Substitutions in a nanobody against a Bacteroidales phosphatase-domain protein

The target is a tyrosine specific protein phosphatases domain-containing protein from Bacteroidales.

Target sequence: MNINRILALNIPDIHPAYGGVRGKTMSSRSLGYAWPVIKDVGVHTIIDLRNDGMNQRMQNLCEEYGMEYFYYPVDNRTDVVESMVSLFTEFCERIDRGGFYIACAMGLHRTDIALSTYWVFYGADKGKEPPTLKGYL

Starting nanobody, numbered sequentially along the chain: QLQLVESGGGLVQPGGSLRLSCEASGFTFSIGPTYWYRQAPGKQRELVAFIGVRGYTDYADSVKGRFTISRDNAKNTVYLQMNSLRPEDTAIYYCAKATIVGGLLREYWGKGTPVTVSS

Structure prediction before any mutation:
Amino acid sequence: MNINRILALNIPDIHPAYGGVRGKTMSSRSLGYAWPVIKDVGVHTIIDLRNDGMNQRMQNLCEEYGMEYFYYPVDNRTDVVESMVSLFTEFCERIDRGGFYIACAMGLHRTDIALSTYWVFYGADKGKEPPTLKGYL
Amino acid sequence: QLQLVESGGGLVQPGGSLRLSCEASGFTFSIGPTYWYRQAPGKQRELVAFIGVRGYTDYADSVKGRFTISRDNAKNTVYLQMNSLRPEDTAIYYCAKATIVGGLLREYWGKGTPVTVSS
Repeated sequence: MNINRILALNIPDIHPAYGGVRGKTMSSRSLGYAWPVIKDVGVHTIIDLRNDGMNQRMQNLCEEYGMEYFYYPVDNRTDVVESMVSLFTEFCERIDRGGFYIACAMGLHRTDIALSTYWVFYGADKGKEPPTLKGYL
Repeated sequence: QLQLVESGGGLVQPGGSLRLSCEASGFTFSIGPTYWYRQAPGKQRELVAFIGVRGYTDYADSVKGRFTISRDNAKNTVYLQMNSLRPEDTAIYYCAKATIVGGLLREYWGKGTPVTVSS
């Protein structure tokens, strides 16, 4: 994935996150133009963190553009990692693989939670740097 | 409230050894990576040693082979064994811990323990 090409594109509020990018939900109609763009720069996995159930629009668009839809819902409550132990390894593997667009609704709080949990329990032991947080403080 | 307390610092001759301790209290939920930093007067703070949740360790080049970080989970304590001390190791040593609090990454620091290596 070419991060410089992504940052040169006019996609609002998109930022690097390990081997991928983070941003607003790709289910937004205002981001419909961005789907061919993120495919062209090497995104192959959409990581959906919204805790609203699997998103049909996003699944349809992933199918259209030949992308993986990975549903990993994040709750703002504590113990999210423990409640999702069966998927945590799969989530971490996708972060390590790179080529992802990760989002909750706005790409702020729940994305911060997911990336922080990855780093604290998995990525730090692989020598990864802590994530840059984007949520309100 | 999460608190980190360092101990074990003091005066030592070159070539001597010290063992620093970092005891954590007030933790209810989280285990995370732990660091030792040091800062000499008028210098930038530098990372000395690191231990991750799964036991991965790493060291600054200047201390490799002389310093060893370790952890005793039963005592909620991280140690820094410092051998073959040099005057250049003189600094205030801080422990720091990264953890998840309320779903968010937080970093906590102790107040530091001074180490003086006098020739």

The structures and binding effects described here may be plausible, but all are computed rather than measured.

In step 1, the model suggests that Phe50Gly/Leu105Arg leaves affinity far below that of the starting nanobody, our template. The binder's Phe50, in CDR2, rests on target Ala124, and its Leu105, in CDR3, on target Trp119. The variant has no reliable pose. Removing a ring and putting a charge against a nonpolar surface could each be costly.

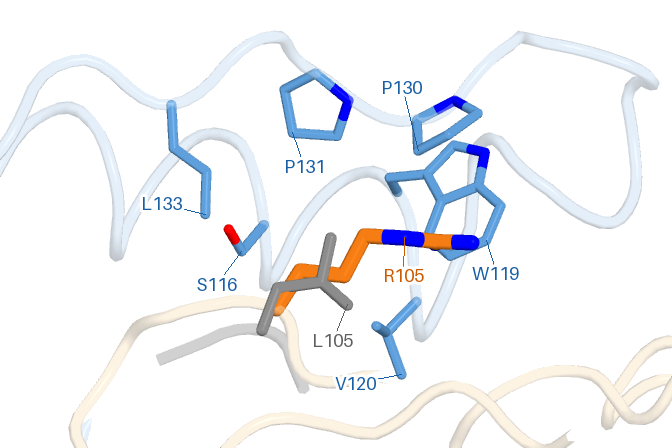
Leu105Arg is overlaid near target Ser116, Trp119 and Pro131, with the old side chain gray, the new one orange and target residues blue. In every panel, a dashed line is a polar contact in that particular model; a bond that most other predictions lack is treated as absent in the text.

Engineered into the template in step 2, Val53Ile/Gly103Ser tightens predicted binding. Ile53 in CDR2 keeps the backbone hydrogen bond to target Asp125 and, being one carbon larger, reaches target Phe121. In CDR3, Ser103 sits against target Ile113, which glycine only grazes. Either improvement in packing may contribute, and both substitutions carry forward.

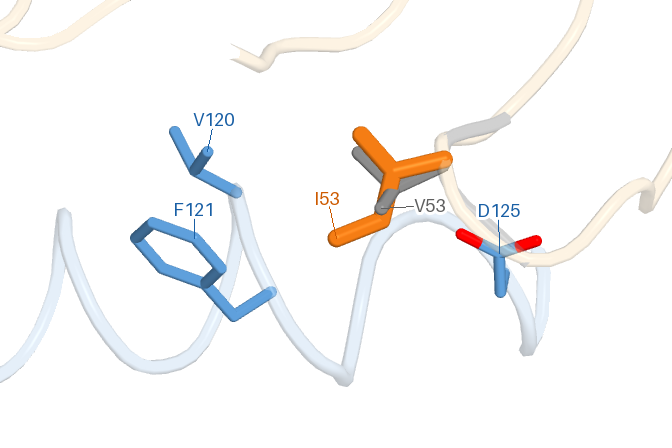
Val53Ile is shown with target Val120, Phe121 and Asp125.

Given Gly32Ala/Arg54Lys in step 3, the model expects improved binding. Ala32 in CDR1 gives up glycine's faint contact with target Val120. Lys54 in CDR2 keeps the packing and backbone hydrogen bond with target Asp125 but loses arginine's bond to the backbone of target Phe121. These contacts do not explain the gain. This variant becomes the template.

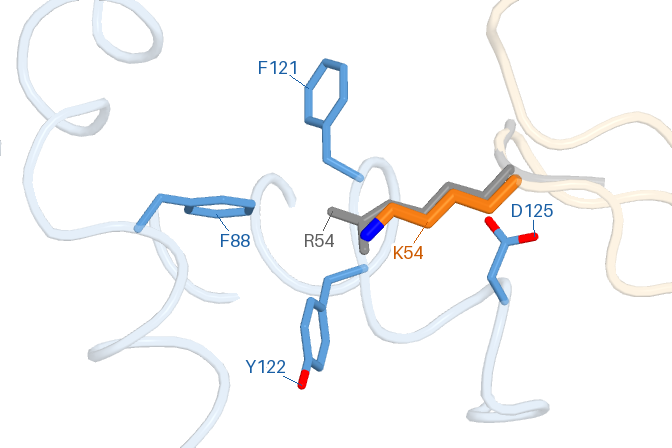
Arg54Lys is shown with target Phe88, Phe121, Tyr122 and Asp125.

In step 4, the binder bearing Thr28Pro/Ile31Pro is predicted to engage the target about as tightly as the template does. Neither CDR1 position makes lasting contact with the target before or after, which may be why two backbone-restricting prolines are tolerated. They are not adopted.

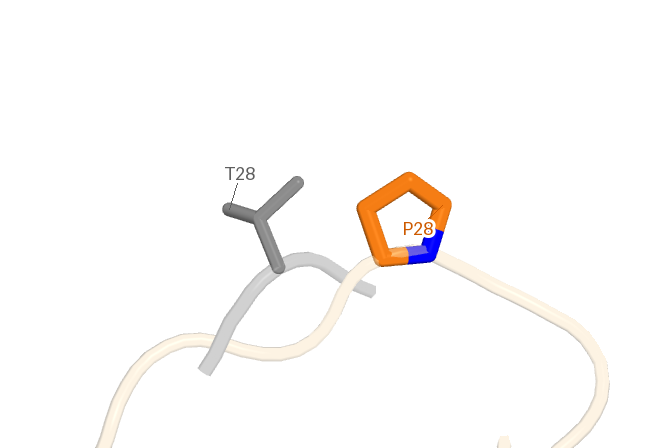
Thr28Pro is shown with no target residue close enough to draw.

For step 5, the prediction is that Ser103Gly/Leu105Ser greatly weakens binding. In the template, Ser103 touches target Ile113, and Leu105 nestles among target Ser116, Trp119 and Pro131. The variant cannot be placed with confidence and is dropped. A small, polar serine probably cannot cover the tryptophan and proline rings as leucine does, although losing Ser103 may also matter.

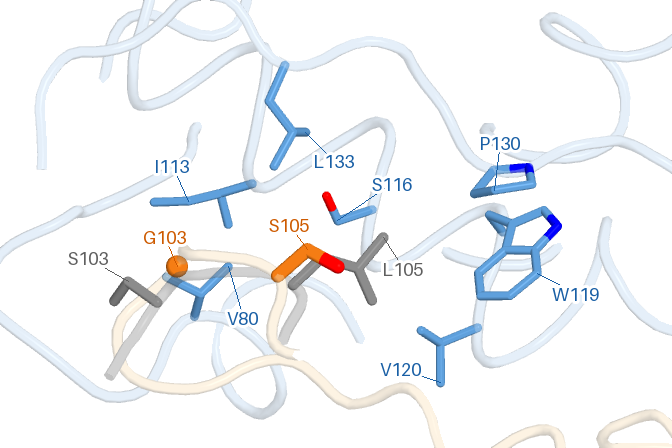
Ser103Gly/Leu105Ser is overlaid near target Ile113, Ser116 and Trp119.

Step 6 evaluates Lys54Arg/Leu105His, and the result is modelled as a far looser binder, so the template stands. With no dependable pose, the fate of the contacts from Lys54 to target Asp125 and from Leu105 to target Trp119 is unclear. Earlier templates accommodate Arg54, so suspicion falls on the polar histidine ring. Every replacement of Leu105 so far accompanies a large loss, suggesting a need for nonpolar bulk there.

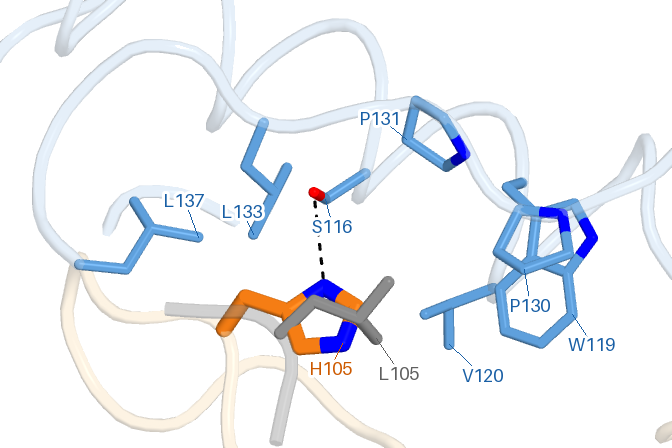
Leu105His is shown with target Ser116, Trp119, Pro131 and Leu133.

The model suggests that Gly52Asn/Ile100Ser, in step 7, leaves affinity much lower than before. The template's Ile100, in CDR3, lies across Ser116, Thr117 and Val120 of a target helix, while Gly52 in CDR2 just brushes target Asp125. The variant has no convincing pose and is set aside. Serine may leave the helix uncovered, or asparagine may crowd a space suited to glycine.

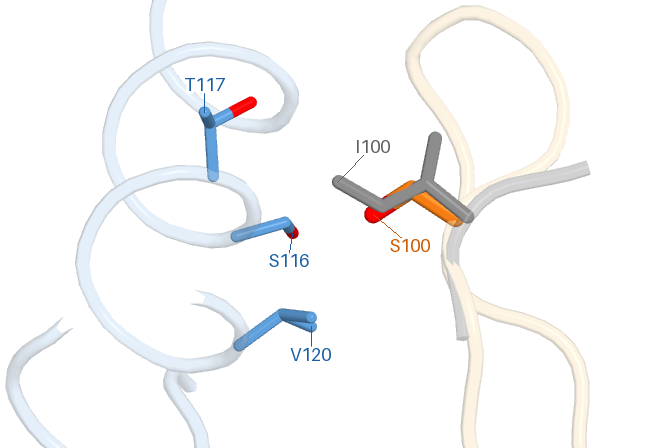
Ile100Ser is overlaid near target Ser116, Thr117 and Val120.

Introduced in step 8, Pro33Val/Tyr56Arg sharply loosens predicted binding and is not kept. Pro33 in CDR1 touches target Trp119, Val120 and Ala124, whereas valine retains only the tryptophan. The binder's Ile100 also loses target Thr117. Arg56 in CDR2 preserves tyrosine's backbone bond to target Asp125 and its packing against that residue and Gly127. Reduced coverage of the helix is a plausible cause, though arginine cannot be cleared.

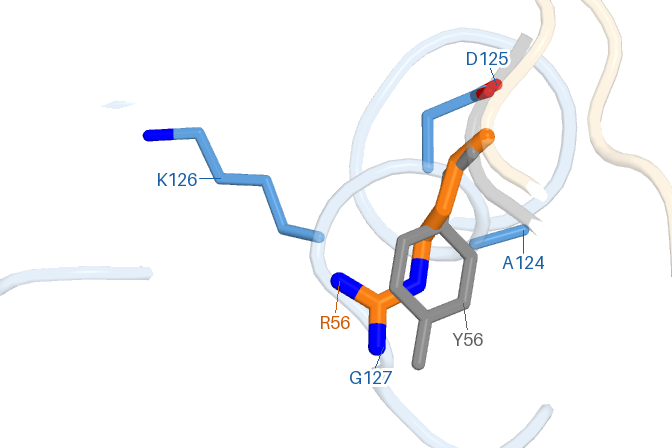
Tyr56Arg is shown with target Ala124, Asp125, Lys126 and Gly127.

Given Phe29Tyr/Lys54Ile in step 9, the model expects greatly diminished binding, and the template is unchanged. Phe29 in CDR1 has no persistent target contact, while Lys54 lies against target Asp125. The variant's placement is uncertain. Trading a flexible, positive side chain for a branched, nonpolar one beside an acid may be the problem, but this step cannot separate the two substitutions.

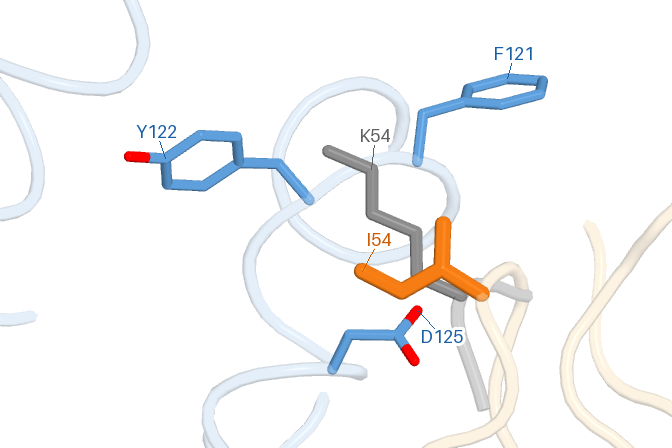
Lys54Ile is overlaid near target Phe121, Tyr122 and Asp125.

In step 10, the binder bearing Ile53Met/Ser103Pro is predicted to hold the target less tightly than the template does. Met53 still meets target Phe121 and Asp125, and Pro103 still meets target Ile113, but the binder's Leu105 loses target Ser116. Proline may reshape CDR3, or flexible methionine may pack less snugly than isoleucine. Neither is retained.

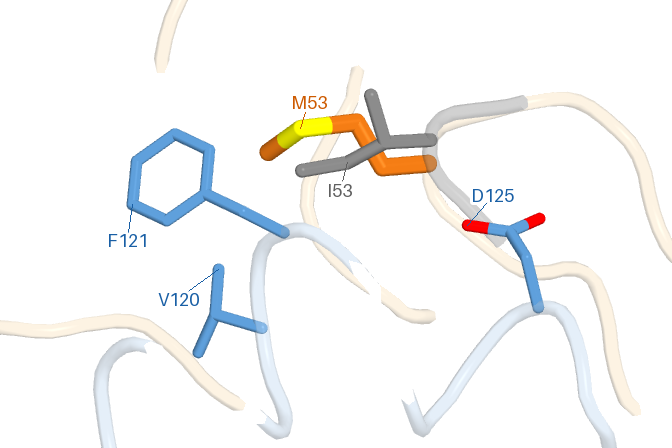
Ile53Met is shown with target Val120, Phe121 and Asp125.

For step 11, the expectation is that Phe50Trp/Ser103Lys weakens binding severely, so the template stays. Trp50 leans on target Gly127 instead of Ala124. Lys103 keeps target Ile113, reaches target Val80 and hydrogen bonds to the backbone of target Asn76, while the binder's Tyr56 gains target Lys126. Added contacts need not mean a better fit: the larger ring may sit poorly, or lysine may pay to shed water near nonpolar residues.

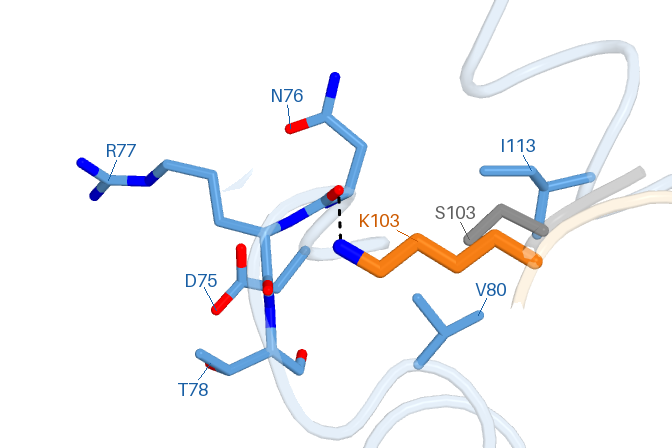
Ser103Lys is shown with target Asn76, Val80 and Ile113.

Step 12 evaluates Pro33Val/Ile100Asn, giving a far weaker computed binder that is discarded. No trustworthy pose emerges. In the template, Pro33 and Ile100 both meet target Val120 and its helical neighbors. Valine may again cover less of this surface, and asparagine's polar amide seems a poor substitute for isoleucine's hydrocarbon.

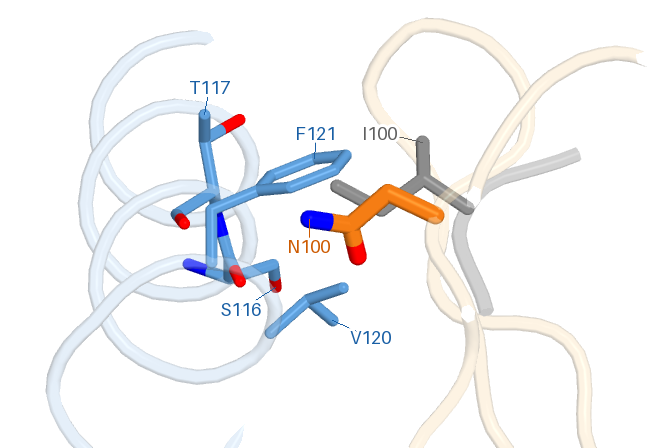
Ile100Asn is overlaid near target Ser116, Thr117, Val120 and Phe121.

In step 13, the model suggests that Phe29Tyr/Thr34Met leaves affinity higher than before. Unlike phenylalanine, Tyr29 engages the target, packing against its Phe121 and hydrogen bonding to its Asp79, presumably through the added hydroxyl. Position 34 in CDR1 has no stable target contact either way, though it could act indirectly. Elsewhere, the binder's Phe50, Ile100 and Leu104 gain target Trp119, Phe121 and Asp112, respectively. Both substitutions enter the template, and Ile54 now looks the likelier culprit in step 9.

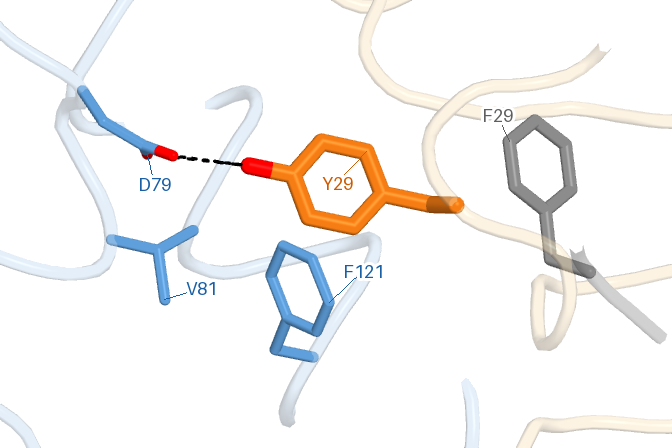
Phe29Tyr is shown in an overlay with target Asp79, Val81 and Phe121.

Built into this template in step 14, Phe50Val/Gly52Lys greatly loosens modelled binding and is rejected. The template's Phe50 spans target Trp119 and Ala124, and Gly52 skims target Asp125. The variant lacks a reliable pose. Valine may be too short to replace the ring, and lysine may not fit despite the nearby negative charge.

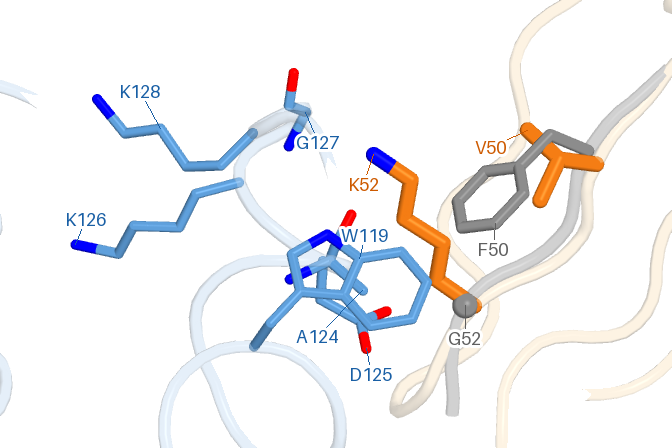
Phe50Val/Gly52Lys is overlaid near target Trp119, Ala124 and Asp125.

Given Lys54Arg/Ser103Gly in step 15, the model expects essentially unaltered binding. Arg54 keeps its hold on target Asp125 and adds hydrogen bonds to the backbones of target Phe121 and Tyr122. Gly103 exchanges packing on target Ile113 for glancing contact with target Thr78, Ile113 and Ser116, and the binder's Tyr29 loses its bond to target Asp79. Gains and losses may cancel, and the template stays. This tolerance further implicates the Leu105 replacements in steps 5 and 6.

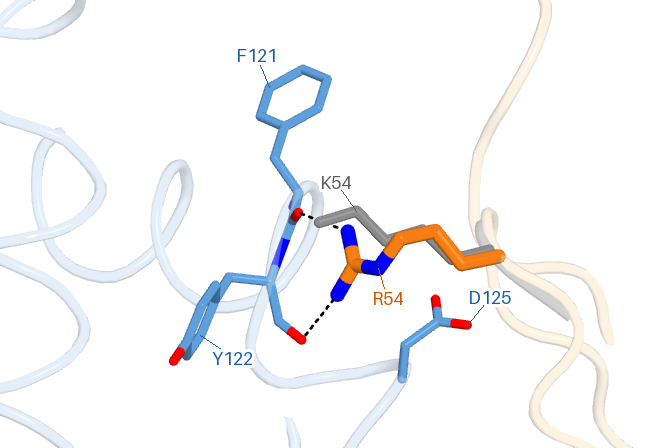
Lys54Arg is shown with target Phe121, Tyr122 and Asp125.

The best design comes from step 13 and carries Phe29Tyr/Gly32Ala/Thr34Met/Val53Ile/Arg54Lys/Gly103Ser. It is predicted to bind far better than the starting nanobody, with moderate confidence in the modelled interface.

Final sequence: QLQLVESGGGLVQPGGSLRLSCEASGFTYSIAPMYWYRQAPGKQRELVAFIGIKGYTDYADSVKGRFTISRDNAKNTVYLQMNSLRPEDTAIYYCAKATIVGSLLREYWGKGTPVTVSS

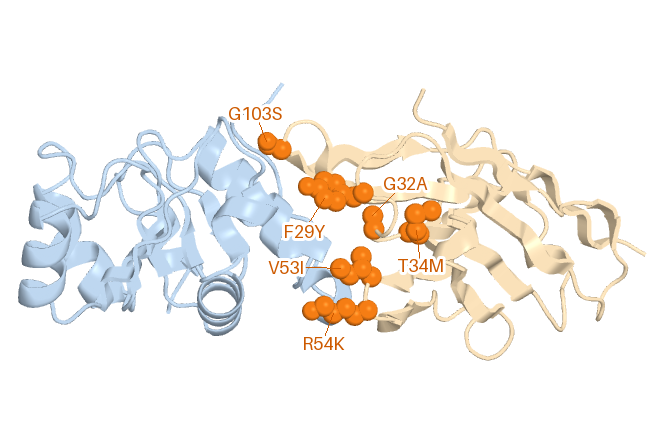
The whole final complex shows the target in pale blue and the binder in pale orange, with side chains that differ from the start as orange spheres.

The predictions favor a binder that covers the target helix around Trp119, Val120 and Phe121 with well-fitted nonpolar side chains: proline at 33, phenylalanine at 50, isoleucine at 53 and 100, and leucine at 105. Beside these, the binder's Leu104 rests on target Asp112, Ile113 and Tyr136. The backbone of binder residues 53 to 56 hydrogen bonds to target Asp125, with a long, positive side chain apparently preferred at 54. Tyrosine at 29 can reach target Asp79, and small residues appear to suit 52 and 103.

Because every step pairs two substitutions, these preferences remain inferences. With that caution, the predictions argue against polar or charged residues at binder positions 100 and 105, shrinking or enlarging Phe50, replacing Pro33, adding bulk at 52, isoleucine at 54, and proline or lysine at 103.